# Fitting a minibinder to a bacterial DUF2922 protein

This site on a bacterial DUF2922 domain-containing protein mixes oily side chains with charged residues and exposed backbone. Covering nonpolar surface releases water favorably, but burying a polar group without a partner costs energy. Our 75-residue helical minibinder has to balance the two.

Target sequence: MATTQTLQMSFINQAGTRTTISLDNPKDTLTEAEVVAAMDQIIAKNIFNTSGGDLVAKHSAQIIDRTVNVVFEQ

Starting binder: PSVKDILEAHLKELLENKKNFDDESFELWETSFEKAIKDPGPDLDKVKALLIVFNILVGGSVEDLSADFLKKYNQ

Predicted structure:
Amino acid sequence: MATTQTLQMSFINQAGTRTTISLDNPKDTLTEAEVVAAMDQIIAKNIFNTSGGDLVAKHSAQIIDRTVNVVFEQ
Amino acid sequence: PSVKDILEAHLKELLENKKNFDDESFELWETSFEKAIKDPGPDLDKVKALLIVFNILVGGSVEDLSADFLKKYNQ
Repeated sequence: MATTQTLQMSFINQAGTRTTISLDNPKDTLTEAEVVAAMDQIIAKNIFNTSGGDLVAKHSAQIIDRTVNVVFEQ
Repeated sequence: PSVKDILEAHLKELLENKKNFDDESFELWETSFEKAIKDPGPDLDKVKALLIVFNILVGGSVEDLSADFLKKYNQ
């Protein structure tokens, strides 16, 4: 059984649409406060050049757990 | 190690995990590291922020490299 986690950070961009930035395998000790701090830095320093323009606000963040059960393998 | 060496190590780690990203997110992370590598001086605040964010979210060996850079820069 293999389990992976994906962090999805959703922002609002200058165009008024949503931009989601994903990161696989965040550290297993990651806290809400750390996610918020990271998202605030992304906005404040304009780290990413998105198709919708600058990121201007946080919308949401989530961690998606995905488990792969191998049924067959040669 | 120089700022460029540290950034290249982070980009290498990112590329080694490429198959674990969706294409759009990978491109955003990759281009941010590549821009920082090409011209870190004028956008040093952006380079620091990129390393801080990546260190917060990922940790581990990348965290150690990011911390080392911040120590050098703040000295």

Every structure and outcome here reflects a computed view of the interface, not a laboratory measurement. Each step makes swaps in the parent, the best design so far, and is judged against it. Target residues are always identified as such; all others belong to the binder.

## Step 1: Leu28→Asp, Ala49→Gln, Ile56→Phe

Together, these swaps probably impair binding. Leu28 lies against target Ile21, Phe48 and Thr50, whereas aspartate leaves that patch and only grazes target Thr20. Gln49 and Phe56 keep their predecessors' contacts, and Phe56 adds target Ala38. The likeliest cost is replacing a hydrocarbon with a charge beside a largely oily surface.

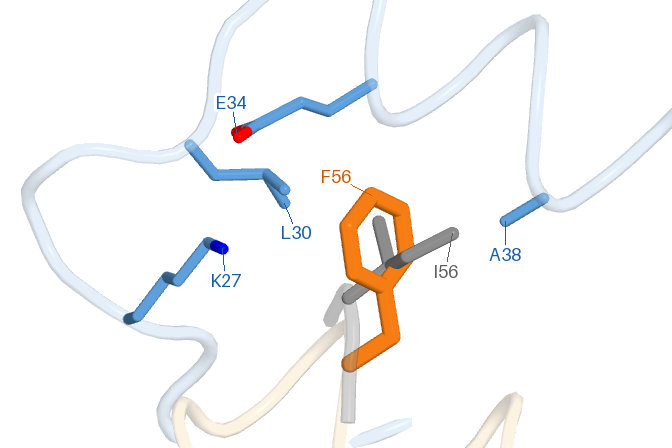
Ile56→Phe near target Lys27, Glu34 and Ala38, with the old side chain gray, the new one orange and target residues blue. Throughout, dashed lines are the polar contacts of just the one model drawn; the text counts only contacts that most of the models share.

## Step 2: Phe21→Ser, Leu50→Trp

Here one side chain shrinks and another grows, and predicted binding is essentially unaffected. Position 21 trades packing against target Leu23 for a hydrogen bond to target Asp24, which may compensate. Trp50 rests on target Ile47 as leucine does. The parent stays.

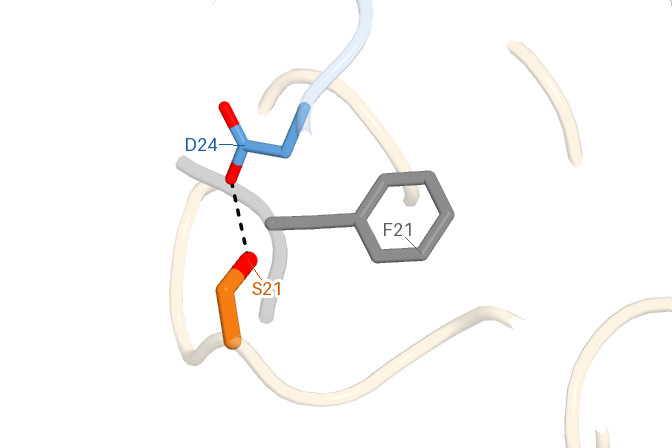
Phe21→Ser beside target Asp24, with the old binder laid onto the new pose.

## Step 3: Asp22→Pro, Leu57→Gly

I'd call this pair neutral for predicted binding. That is surprising, since Leu57 nestles among target Leu7, Met9, Leu23, Leu30 and Ala38, and glycine gives up that packing. New contacts may offset the loss: Pro22 meets target Ser22, Ile56 shifts to target Leu23, and Asp45 forms a salt bridge with target Lys45. Neither swap is kept.

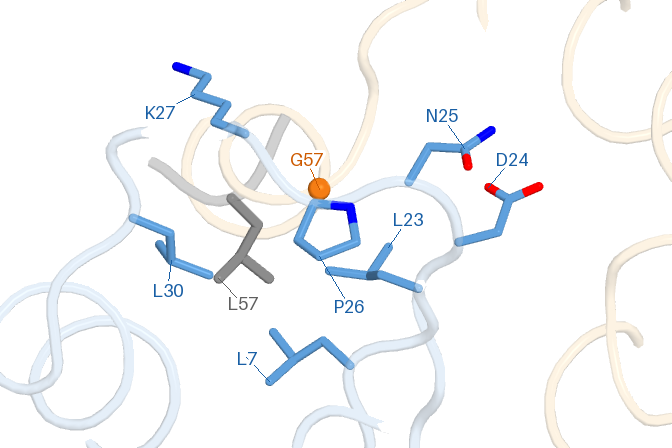
Leu57→Gly among target Leu7, Leu23, Lys27 and Leu30.

## Step 4: Leu57→Glu, Val58→Glu

The two glutamates are likely a setback. In the parent, both positions touch target Leu23, and Leu57 reaches into the surrounding hydrophobic pocket. The variant cannot be placed reliably, so its contacts are unknown. Plausibly, pulling carboxylates out of water here costs more than leaving the pocket vacant with glycine.

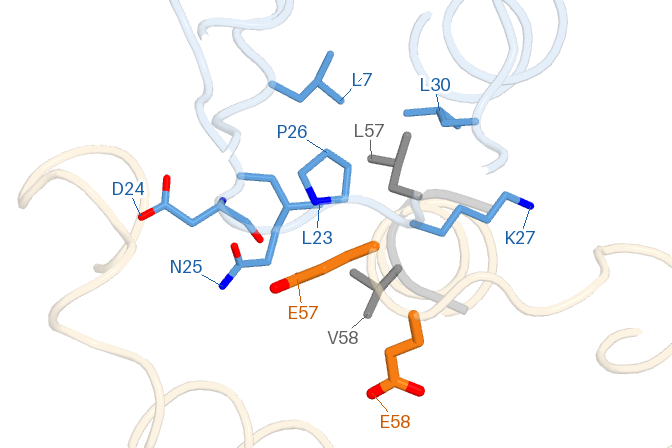
Leu57→Glu and Val58→Glu, overlaid on the parent's pose near target Leu7, Leu23 and Leu30.

## Step 5: Asn20→Tyr, Trp29→Leu, Ser32→Leu

This trio probably weakens binding. Trp29 covers target Ile21, Leu23 and Phe48 and hydrogen-bonds to the backbone of target Ser22, while Leu29 finds no lasting partner. Leu32 loses serine's hydrogen bond to the backbone of target Ile47, and Tyr20 only skims target Asp24. With all three positions loosening, none can be blamed alone.

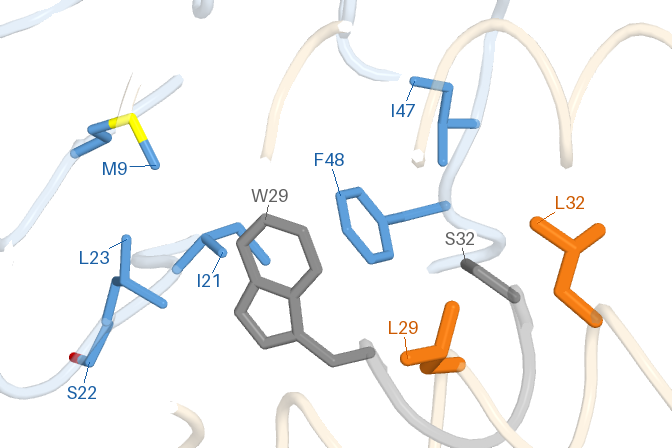
Trp29→Leu and Ser32→Leu facing target Ile21, Leu23, Ile47 and Phe48.

## Step 6: Asp22→Ser, Lys35→Ser, Ile56→Val

Here three smaller side chains are examined, and modelled binding is about the same. Val56 preserves the packing against target Glu34 and the backbone hydrogen bond to target Lys27. Position 35 remains peripheral, and Ser22 gains a backbone hydrogen bond to target Asp24 without evident benefit. The starting design remains the parent.

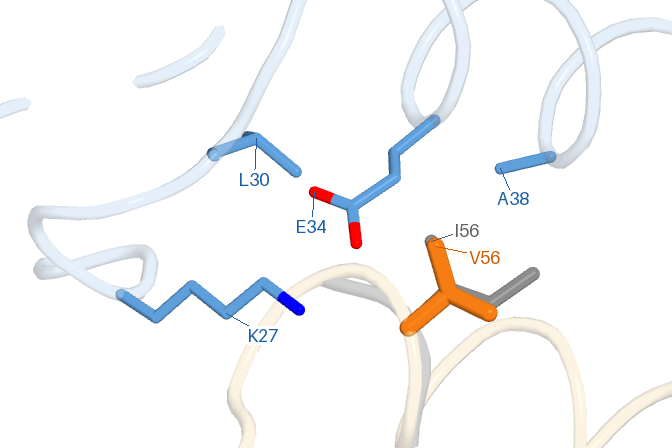
Ile56→Val beside target Lys27, Leu30, Glu34 and Ala38.

## Step 7: Asp22→Ser, Leu28→Ile

I'd call this pair a big winner for predicted binding. Yet Ile28 touches the same target residues as leucine (Ile21, Phe48 and Thr50), and position 22 still only brushes target Ser22.

The changes lie elsewhere. Ser25 moves against target Ile21, Lys46 meets target Lys45, and Asn55 gains a backbone hydrogen bond to target Lys27, while Trp29 lets go of target Ile21 and Ser22. The binder may settle differently, but the contacts do not explain so large a gain. Both swaps enter the new parent.

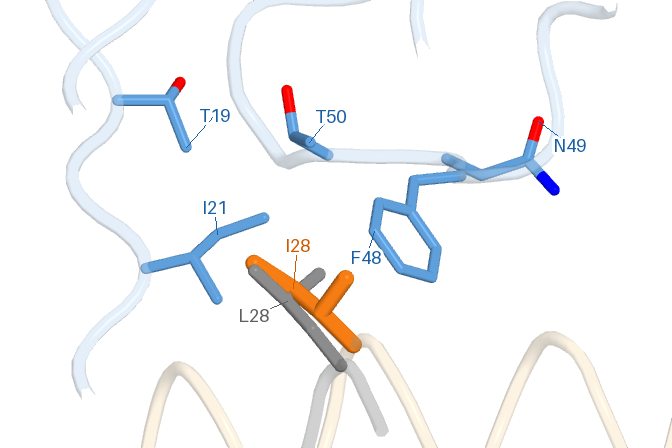
Leu28→Ile against target Ile21, Phe48 and Thr50.

## Step 8: Lys46→Tyr, Gly59→Glu, Glu63→His

This combination is likely a setback. His63 loses glutamate's salt bridge to target Lys27, and Glu59 leans on that lysine without replacing the bridge. Tyr46 moves from target Lys45 and Asn46 to target Ile47. The lost charge pair is a reasonable suspect, although Asp45 gains one with target Lys45.

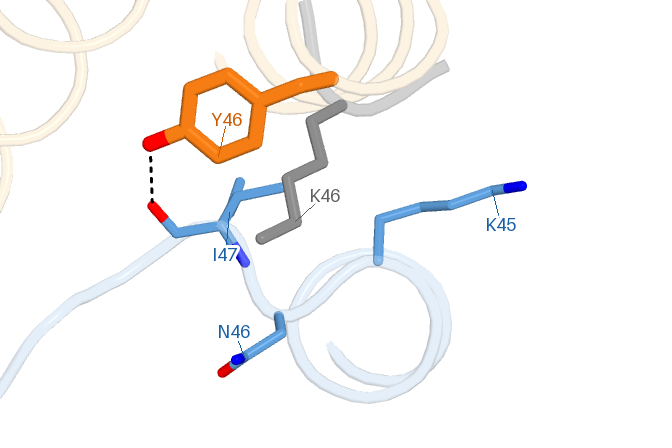
Lys46→Tyr beside target Lys45, Asn46 and Ile47.

## Step 9: Glu16→Arg, Trp29→Phe, Ser32→Ala

These swaps probably improve binding. The parent's Trp29 contacts only target Phe48, whereas the smaller Phe29 also reaches target Ile21. Ala32 gives up a hydrogen bond but stays against target Phe48, and position 16 remains off the interface.

Nearby, the backbones of binder Ser22 and target Ser22 form a hydrogen bond, Leu50 gains target Phe48, and Ile56 gains target Ala38, though Ile28 leaves target Ile21. Trimming helix 2 may allow a closer fit. All three swaps are carried forward.

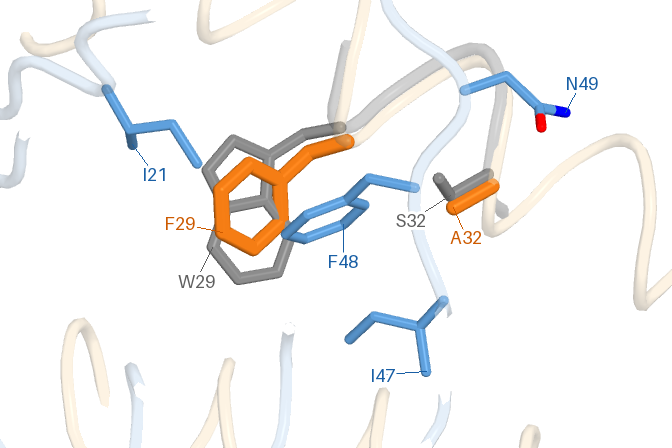
Trp29→Phe and Ser32→Ala near target Ile21, Ile47 and Phe48.

## Step 10: Phe29→Tyr, Leu50→Tyr

Here two tyrosines are examined, and predicted binding is greatly diminished. Phe29 and Leu50 together cover target Ile21, Ile47 and Phe48, but the variant has no dependable placement. Buried hydroxyls or crowding could be responsible. Size at position 50 is an incomplete explanation, since the earlier parent tolerates tryptophan there.

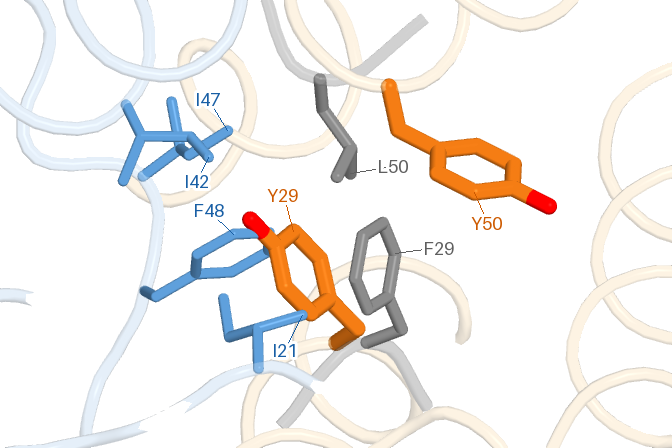
Phe29→Tyr and Leu50→Tyr, overlaid on the parent's pose near target Ile21, Ile47 and Phe48.

## Step 11: Asp23→Arg, Ile28→Leu, Asp45→Glu

I'd call this set a heavy loser for predicted binding. Leu28 keeps target Phe48 and Thr50, Glu45 loses only a glancing contact, and position 23 has no stable target partner in either form. Elsewhere, Phe29 shifts from target Ile21 to target Ile47, and Val53 loses target Ile42. That suggests a shifted fit, which the swapped residues' own contacts do not explain.

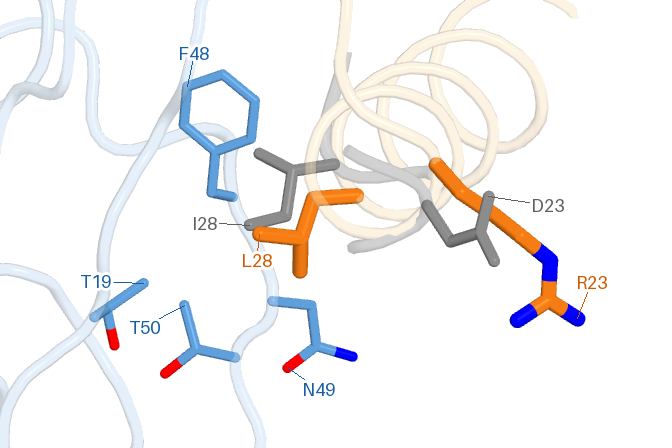
Ile28→Leu and Asp23→Arg, shown with target Thr19, Phe48 and Thr50.

## Step 12: Phe21→Pro, Asn55→Asp, Leu57→Ser

These swaps are likely a major setback. In the parent, Phe21 covers target Leu23, Leu57 meets target Met9 and Leu30, and both Asn55 and Leu57 make backbone hydrogen bonds with target Lys27. No trustworthy arrangement emerges for the variant. Lost nonpolar cover, added polarity and proline's constraint on the loop could all contribute.

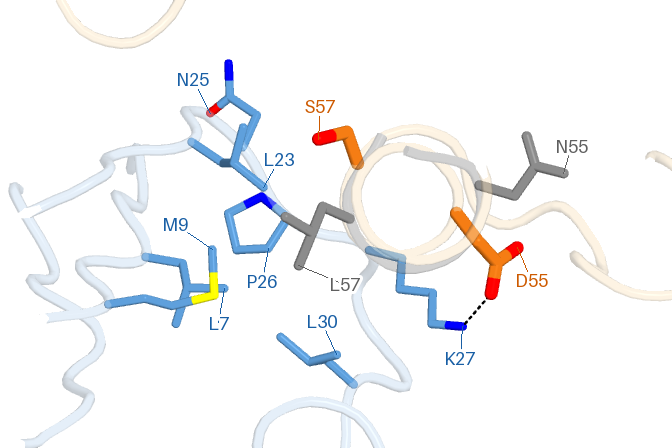
Leu57→Ser and Asn55→Asp near target Met9, Leu23, Lys27 and Leu30.

## Step 13: Phe21→Val, Ile28→Trp, Leu50→Trp

This trio probably impairs binding severely. Ile28 and Leu50 both touch target Phe48, so two bulky indoles may crowd it, while Val21 offers less surface to target Leu23. This remains an inference, because the variant's position on the target is uncertain.

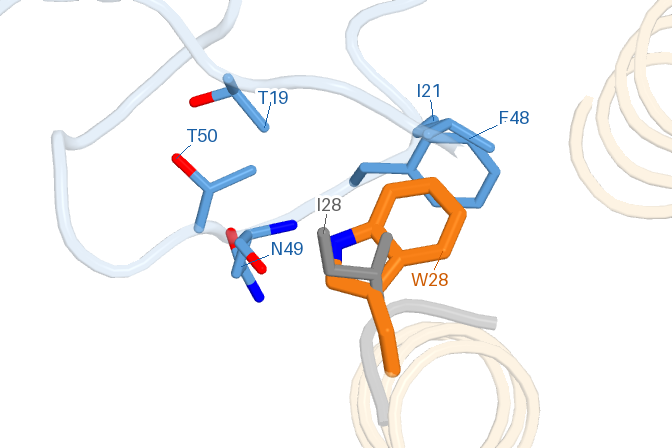
Ile28→Trp, overlaid on the parent's pose near target Ile21, Phe48 and Thr50.

## Step 14: Lys46→Ser, Val53→Thr, Tyr73→Phe

Here two hydroxyls are added and one removed, and expected binding falls sharply. Val53 sits against target Ala38, Ile42 and Ile47, of which threonine retains only Ile42. Phe29 also loses target Ile21. Positions 46 and 73 hardly reach the target, so suspicion falls on Thr53, which has valine's shape but brings a hydroxyl into a nonpolar patch.

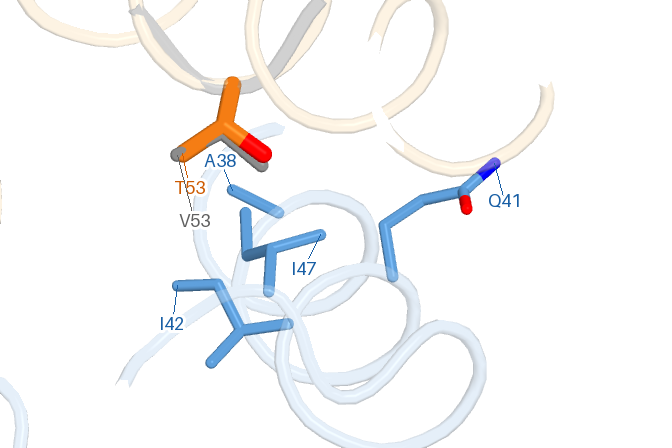
Val53→Thr facing target Ala38, Gln41, Ile42 and Ile47.

## Step 15: Ile28→Leu, Glu63→Gly, Tyr73→Phe

I'd call this combination a loser for modelled binding. Leu28 gains target Ile21 as Phe29 loses it, Leu50 leaves target Phe48, and Phe73 has no lasting contact. Gly63 removes the salt bridge to target Lys27. The echo of step 8 suggests that this bridge matters, although glycine could also destabilize helix 4.

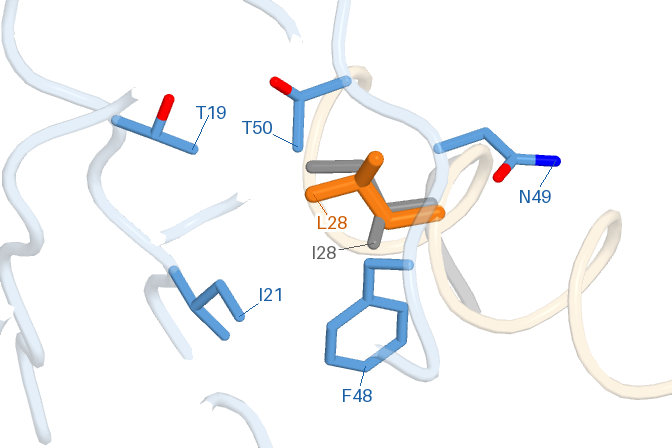
Ile28→Leu beside target Ile21, Phe48 and Thr50.

## Step 16: Ile28→Val, Phe29→Val, Asp45→Thr

This set is likely a setback. Both valines still touch target Phe48, but Val28 loses target Thr50 and Val29 loses target Ile21. The backbone bond between binder Ser22 and target Ser22 also disappears. The valines appear too short to span the patch, and Thr45 settling against target Lys45 seems insufficient compensation.

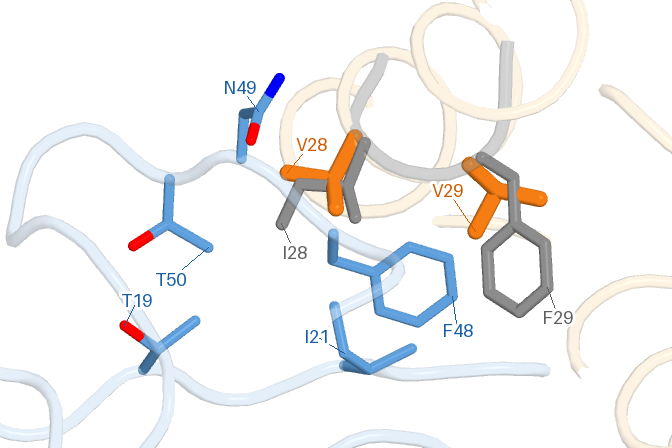
Ile28→Val and Phe29→Val facing target Ile21, Phe48 and Thr50.

## Step 17: Glu24→Thr, Ala49→Lys, Leu57→Asn

These swaps probably weaken binding greatly. The variant cannot be positioned with confidence, so only the parent offers clues. Glu24 is peripheral, but Lys49 would bring a like charge toward target Lys45, and Asn57 would present a polar amide to target Met9 and Leu30. Either mismatch could be costly.

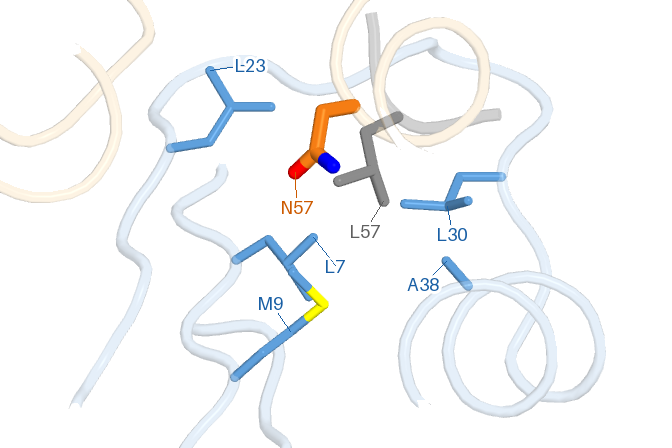
Leu57→Asn, overlaid on the parent's pose among target Leu7, Met9, Leu23 and Leu30.

## Step 18: Ile28→Leu, Asp45→Glu

Here two conservative swaps are examined, and predicted binding is about unchanged, so the parent stays. Leu28 takes over target Ile21 from Phe29, Glu45 forms a salt bridge with target Lys45, and Leu50 loses target Phe48.

Step 11 differs from this variant only by Asp23→Arg, which ties its large predicted loss to that swap in this background. One possible reason is that aspartate stabilizes the start of helix 2 and arginine does not. The result also cautions against crediting Ile28 alone for step 7.

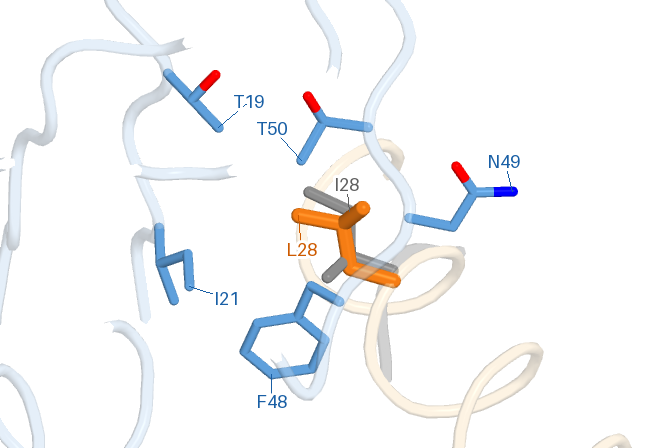
Ile28→Leu near target Thr19, Ile21, Phe48 and Thr50.

## The resulting design

The best design comes from step 9 and carries Glu16→Arg, Asp22→Ser, Leu28→Ile, Trp29→Phe and Ser32→Ala. It is predicted to bind far better than the start, with a confidently modelled interface.

Final binder: PSVKDILEAHLKELLRNKKNFSDESFEIFETAFEKAIKDPGPDLDKVKALLIVFNILVGGSVEDLSADFLKKYNQ

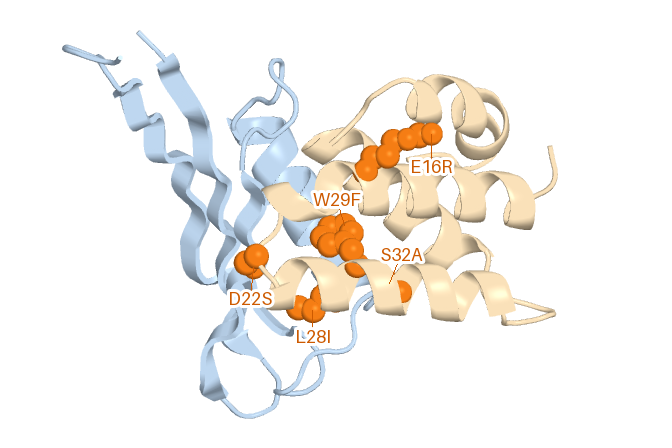
The final complex, with the target pale blue, the binder pale orange and side chains that differ from the start as orange spheres.

## What this target wants

The predictions favor a closely fitted nonpolar center. On helix 2, that means isoleucine or leucine at 28, phenylalanine at 29 and a small residue at 32, covering target Ile21, Phe48 and Thr50. On helix 3, Leu50 and Val53 extend the cover over target Ala38, Ile42 and Ile47. Leu57 suits target Met9 and Leu30: glycine is tolerated there in one combination, but every variant with a polar replacement fares worse, always alongside other swaps.

At the rim, the predictions favor backbone hydrogen bonds to target Ser22, Asp24 and Lys27, with Glu63 supplying a negative charge for that lysine. They disfavor polar groups in the oily center, paired large aromatics replacing the residues around target Phe48, small aliphatic residues at 29, and arginine at 23, even though that position makes no stable contact with the target.